# Designing a minibinder against a Pseudomonas ACT domain

The starting design is a 79-residue minibinder directed at an ACT domain-containing protein from Pseudomonas aeruginosa. All structures and outcomes here are computed, and no experiment supports them.

Target: CRASAWSPSTAARPWGRSSSIIVSMRNKPGALHELLVPFHNNGIDLTRIETRPSRSGKWTYVFFIDFVGHHKEPLIKDVLEKIGQEAVALKVLGSYPKAVL

Starting binder: ENYKLVKRERVILNMKGMSRDERFEKLLKKVQELKEEAAKILGVSVEDIDENGFIHMTIEGFPVSSRPITIEFELYKKQ

The predicted pose of the binder on its target:
Amino acid sequence: CRASAWSPSTAARPWGRSSSIIVSMRNKPGALHELLVPFHNNGIDLTRIETRPSRSGKWTYVFFIDFVGHHKEPLIKDVLEKIGQEAVALKVLGSYPKAVL
Amino acid sequence: ENYKLVKRERVILNMKGMSRDERFEKLLKKVQELKEEAAKILGVSVEDIDENGFIHMTIEGFPVSSRPITIEFELYKKQ
Repeated sequence: CRASAWSPSTAARPWGRSSSIIVSMRNKPGALHELLVPFHNNGIDLTRIETRPSRSGKWTYVFFIDFVGHHKEPLIKDVLEKIGQEAVALKVLGSYPKAVL
Repeated sequence: ENYKLVKRERVILNMKGMSRDERFEKLLKKVQELKEEAAKILGVSVEDIDENGFIHMTIEGFPVSSRPITIEFELYKKQ
């Protein structure tokens, strides 16, 4: 039995998906540009970026990135793997239906 | 550890009529300009900002559409 009578996938039926990630990167010139170019070049549309220093390390910045698409789509998965190879850490917060009202 | 907010700027970038590549370039160019202004305020090179302060920045409204992009840019100076 499922935990509820509704499914998360049916409770919000927008026609697209959005994803959120957190990326920690060492603070160096061009870090933001290097981070965003793979999304841009692969046609993955960003919707929000927040950047601030990491509380756990003076030499790292944290990037909160929202983008259009599901993190398991092959193209997006490849982009996130590439970014993760250069990052100190990358965490997928989730993918969720885009709200369409 | 002790930081003072020394600059807060809200920038609205008009992206109407621009291609996807043009919108991306305009965003990155403006972010670089803001970083250069921050370095000037702190009296350091861009590469040395984080030895003397830090930046908190939020970008929304993104280049997928003709909607404006909003950048909230805050510069903190180390005390």

The binder's first helix lies against a target helix, with binder Phe24 on target Leu36, Val37 and His40. Its second strand pairs with a target strand, through backbone hydrogen bonds from binder Met57 and Ile59 to target Thr51 and Ile49. Its second helix reaches target Asn27, Trp59 and Tyr61.

Every change is made in the binder, and each trial is compared with the running best.

## Trial 1

Together, L28M, D50P and T58I score above the starting design and become the running best. In the first helix, Met28 keeps leucine's contact with target His33 and adds Leu36. In the second, Pro50 rests on target Asn27, giving up aspartate's hydrogen bonds to Asn27 and Tyr61. On the strand, Ile58 packs against target Glu50, which threonine only grazed. Added packing may help, but the credit cannot be divided here.

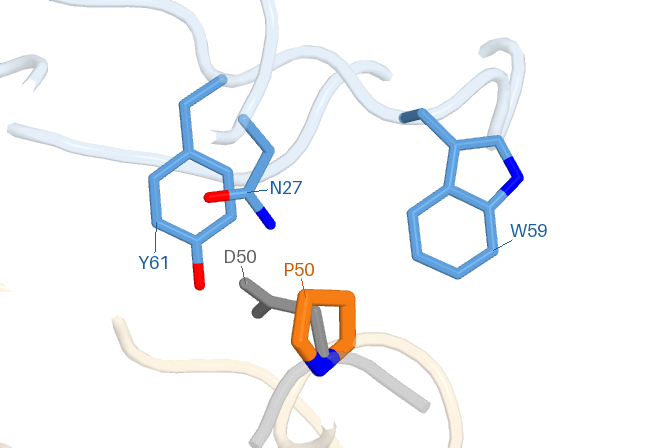
D50P, with the old side chain gray, the new one orange, and target Asn27, Trp59 and Tyr61 blue. Throughout, dashed lines are the polar contacts of just the one model drawn; the text goes by what most predictions agree on, which may be fewer bonds.

## Trial 2

P50D with H56R scores below the running best. Asp50 regains a hydrogen bond to target Tyr61. On the strand, histidine's hydrogen bond and packing with target Glu50 give way to a salt bridge, but Arg56 also sits near target Arg52, where repulsion may offset the attraction.

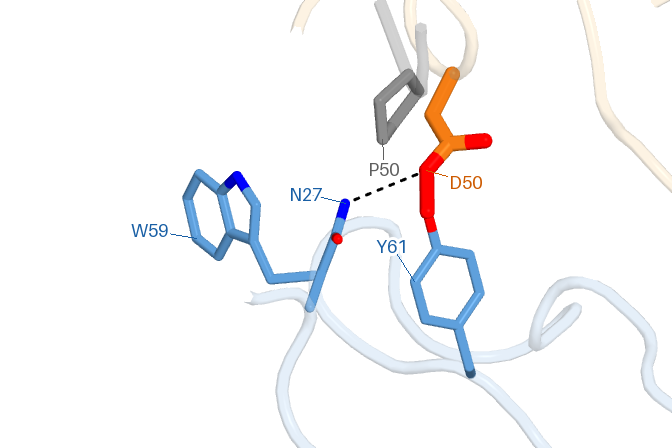
P50D beside target Asn27, Trp59 and Tyr61.

## Trial 3

M28A scores far below the running best. Methionine packed against target His33 and Leu36, whereas alanine makes no lasting contact. This single change suggests that position 28 needs a side chain long enough to reach the target helix.

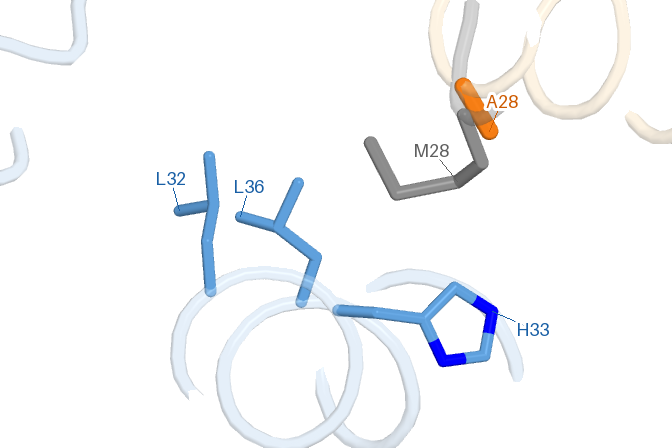
M28A with target Leu32, His33 and Leu36.

## Trial 4

The pair R20A and V31T, both in the first helix, scores below the running best. Arg20 hydrogen-bonded to target His40, packed on it and Gly43, and formed a salt bridge with Asp45. Alanine only brushes His40. Thr31 gains packing on target Leu32, so losing the arginine is the likelier cause.

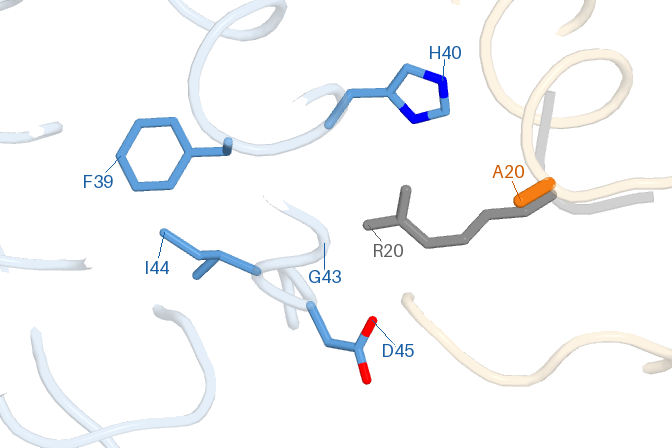
R20A near target His40, Gly43 and Asp45.

## Trial 5

With F24I and P50F, the design scores far below the running best. The ring of Phe24 covered target His33, Leu36, Val37 and His40, and the shorter isoleucine keeps only His40. Phe50 touches target Asn27 as proline did. The uncovered helix surface probably matters more.

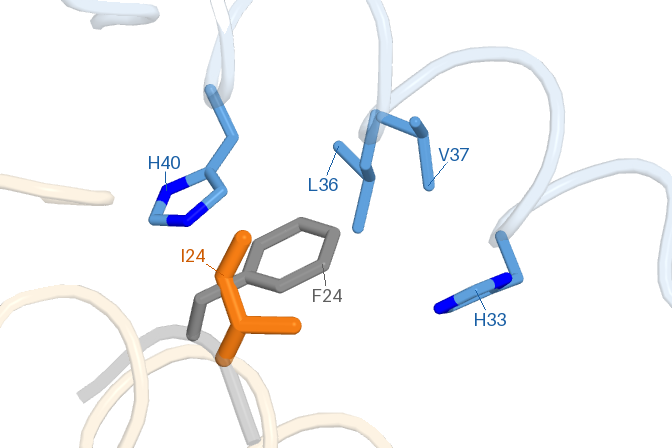
F24I facing target His33, Leu36, Val37 and His40.

## Trial 6

Combining F24A and M28L also scores far below the running best. Leu28 packs well against target Leu32, His33 and Leu36, but Ala24 hardly reaches even His40. This again points to a need for the large ring, although position 24 has not changed alone.

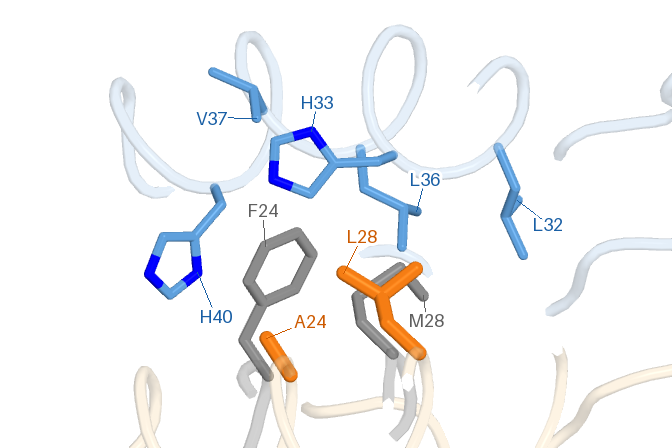
M28L and F24A along target Leu32, His33, Leu36, Val37 and His40.

## Trial 7

E47K plus G61F scores above the running best, and both are carried forward. At the strand's end, glycine scarcely met target Thr47. Phe61 forms a backbone hydrogen bond with it and packs on target Leu46, Thr47 and Ile49, taking over Leu46 from binder Phe62. In the second helix, Lys47 touches target Pro29 less than glutamate did. Longer strand pairing and covered hydrophobic surface plausibly explain the gain.

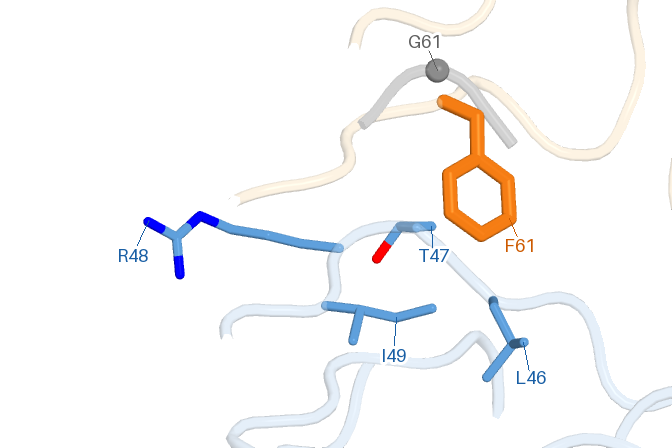
G61F against target Leu46, Thr47, Arg48 and Ile49.

## Trial 8

I59V and P63K score level with the running best and are not kept. Val59 preserves isoleucine's backbone bond and packing with target Ile49. In the following loop, Lys63 loses proline's contact with target Asp45 and approaches the like-charged target Lys98, with no evident net cost.

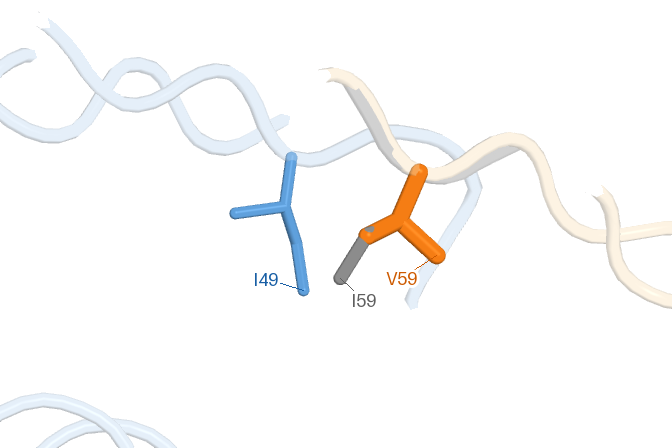
I59V next to target Ile49.

## Trial 9

Far below the running best is where H56R with F61N scores. Arg56 again lies between attraction to target Glu50 and repulsion from Arg52. Asn61 keeps the backbone bond to target Thr47 but loses the ring's packing, while binder Phe62 and Pro63 pick up target Leu46. Both changes may hurt, and the backbone bond does not rescue the pair.

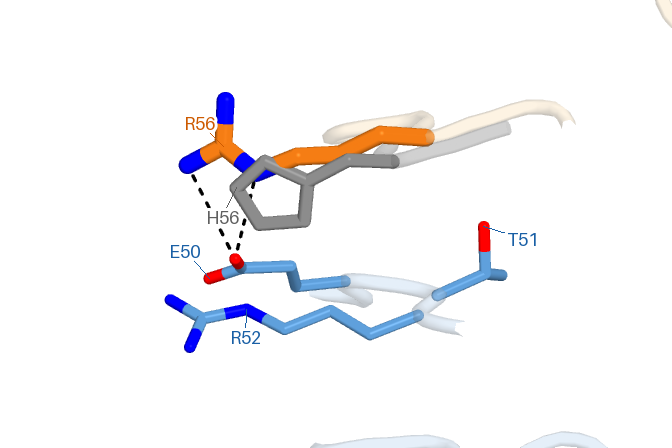
H56R with target Glu50, Thr51 and Arg52.

## Trial 10

V64D scores about the same as the running best, which stands. This loop valine only skimmed target Asp45, and aspartate makes no stable contact, so the position appears peripheral.

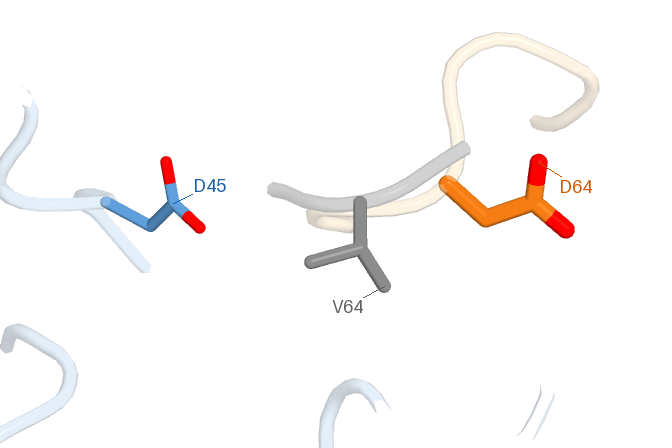
V64D near target Asp45.

## Trial 11

P68T scores above the running best and replaces it. Neither residue at this third-strand position has a lasting target contact, and binder Arg20 even loses a hydrogen bond to target His40. The contacts do not explain the gain. Threonine generally suits strands better than proline, so the binder's own fold may benefit.

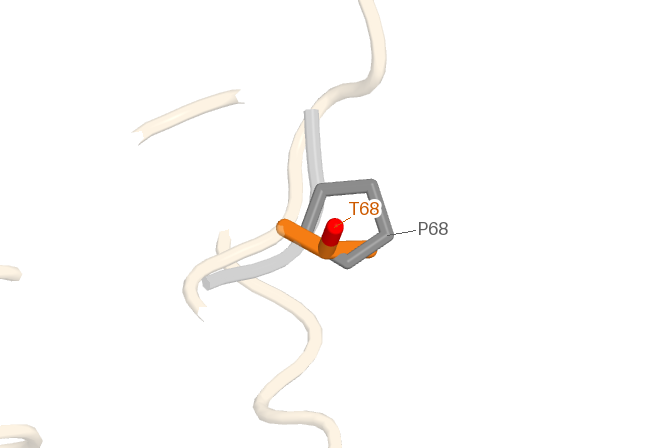
P68T, with no target residue close enough to draw.

## Trial 12

F54Y scores on a par with the running best and is set aside. Either ring packs on target Pro53 from the start of the pairing strand, and the added hydroxyl finds no target partner.

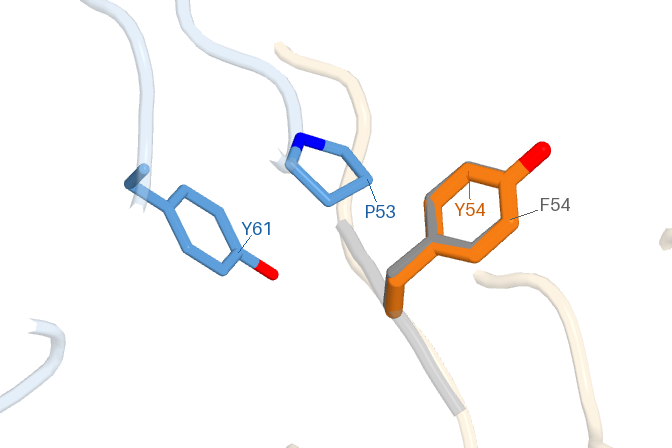
F54Y beside target Pro53 and Tyr61.

## Trial 13

The trio E51R, H56G and M57P scores far below the running best. Arg51, in the second helix, keeps target Trp59 but loses glutamate's salt bridge to Lys58. Gly56 gives up histidine's contacts with target Glu50 and Arg52. Pro57 retains a backbone bond to target Thr51, yet the binder shifts, and its Ile59 stops packing on target Ile49. Glycine and proline both suit strands poorly and may distort this one.

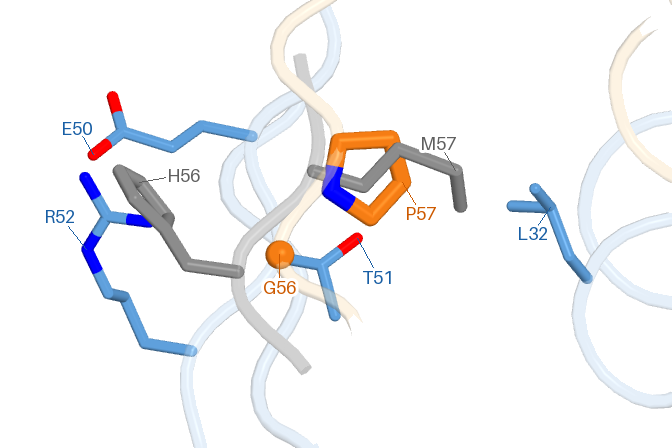
M57P and H56G with target Leu32, Glu50, Thr51 and Arg52.

## Trial 14

E51K scores about even with the running best and is not adopted. Lysine loses the salt bridge to target Lys58 but still packs on Trp59. That bridge seems dispensable, which suggests that the strand changes drove the drop in trial 13.

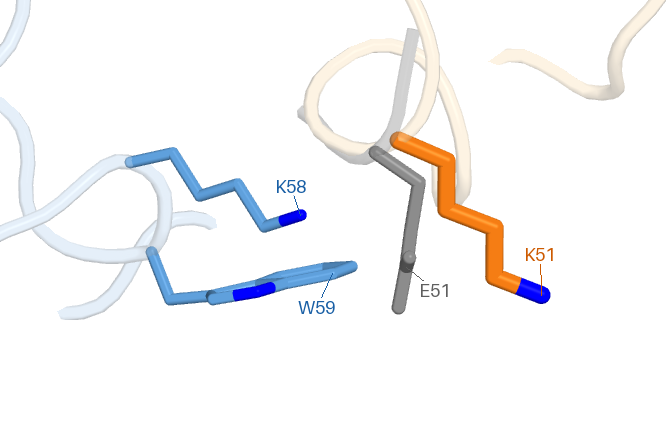
E51K near target Lys58 and Trp59.

## Trial 15

P50D with I58T scores level with the running best, so neither is kept. Asp50 trades proline's packing on target Asn27 and Trp59 for hydrogen bonds to Asn27 and Tyr61. Thr58 packs on target Arg48 instead of Glu50. Since undoing both costs little here, suspicion falls on L28M for the gain in trial 1 and on H56R for the loss in trial 2.

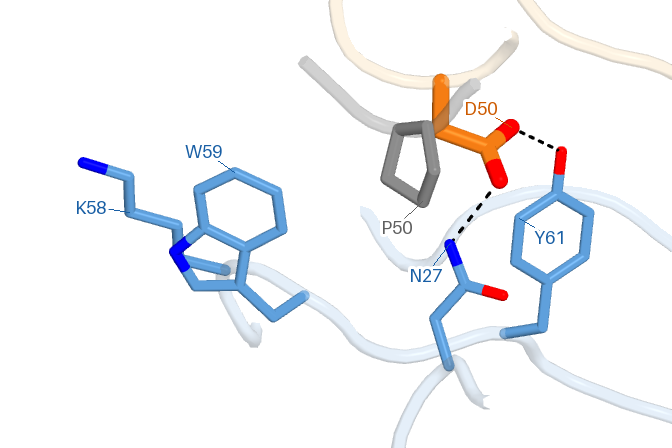
P50D among target Asn27, Lys58, Trp59 and Tyr61.

## Trial 16

K35F scores much like the running best, which stays. This first-helix lysine barely reached target Leu32, while phenylalanine packs on target Tyr61. However, binder Ile55 loses its backbone hydrogen bond to that tyrosine, and other contacts rearrange, so gains and losses may cancel.

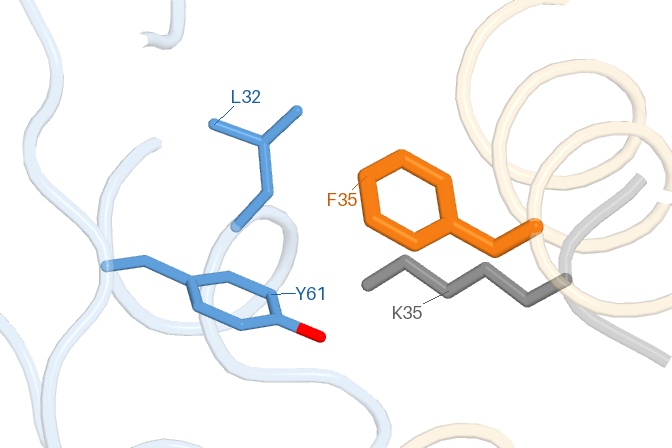
K35F with target Leu32 and Tyr61.

## Trial 17

P50N, F61G and V64D together score below the running best. Asn50 hydrogen-bonds to target Asn27 and Tyr61, much as aspartate did. Asp64 now nears the like-charged target Asp45, though it was harmless alone. Gly61 loses both the ring's packing and the backbone bond to target Thr47, making it the likeliest cause.

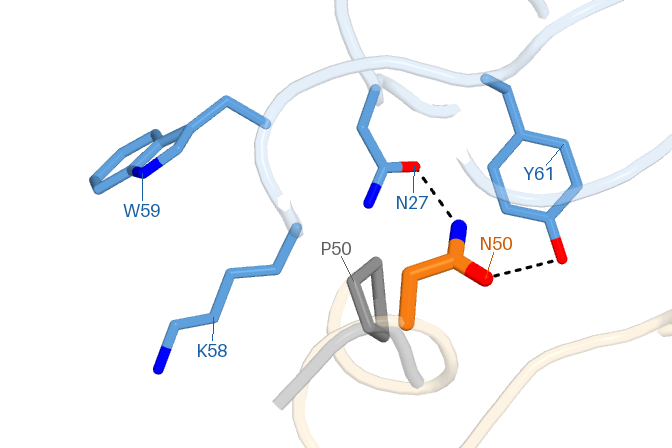
P50N beside target Asn27, Lys58, Trp59 and Tyr61.

## The overall best

The best design comes from trial 11 and carries L28M, E47K, D50P, T58I, G61F and P68T. It scores far above the start, and its interface is predicted with confidence.

Final binder: ENYKLVKRERVILNMKGMSRDERFEKLMKKVQELKEEAAKILGVSVKDIPENGFIHMIIEFFPVSSRTITIEFELYKKQ

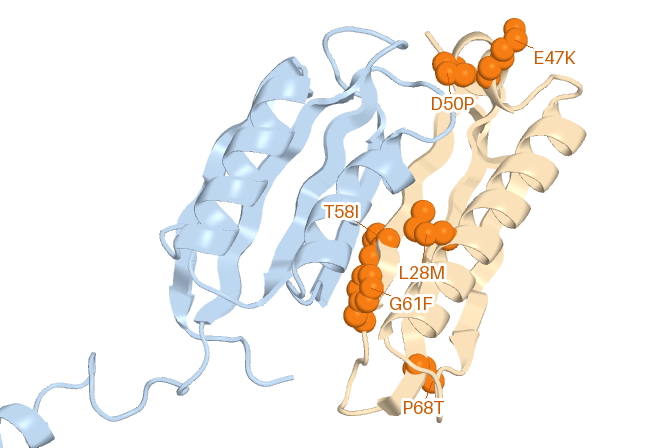
The final complex, with the target pale blue, the binder pale orange, and side chains that differ from the start as orange spheres.

## What this target wants

Against the target helix, the predictions favor a large aromatic at binder position 24 and a long hydrophobic side chain, such as methionine, at 28. They also favor Arg20 bridging target His40 and Asp45.

Along the target strand, they favor backbone pairing through binder positions 57, 59 and 61, histidine at 56, a branched hydrophobic residue at 59, and phenylalanine at 61 covering target Leu46 and Ile49. Away from the interface, threonine is preferred to proline at 68. Binder positions 35, 50, 51, 54 and 64 appear more tolerant.

The predictions argue against shrinking binder residues 20, 24, 28 or 61, placing arginine at 56 beside target Arg52, or putting glycine and proline in the pairing strand. Of these warnings, only the one for position 28 rests on a change made alone.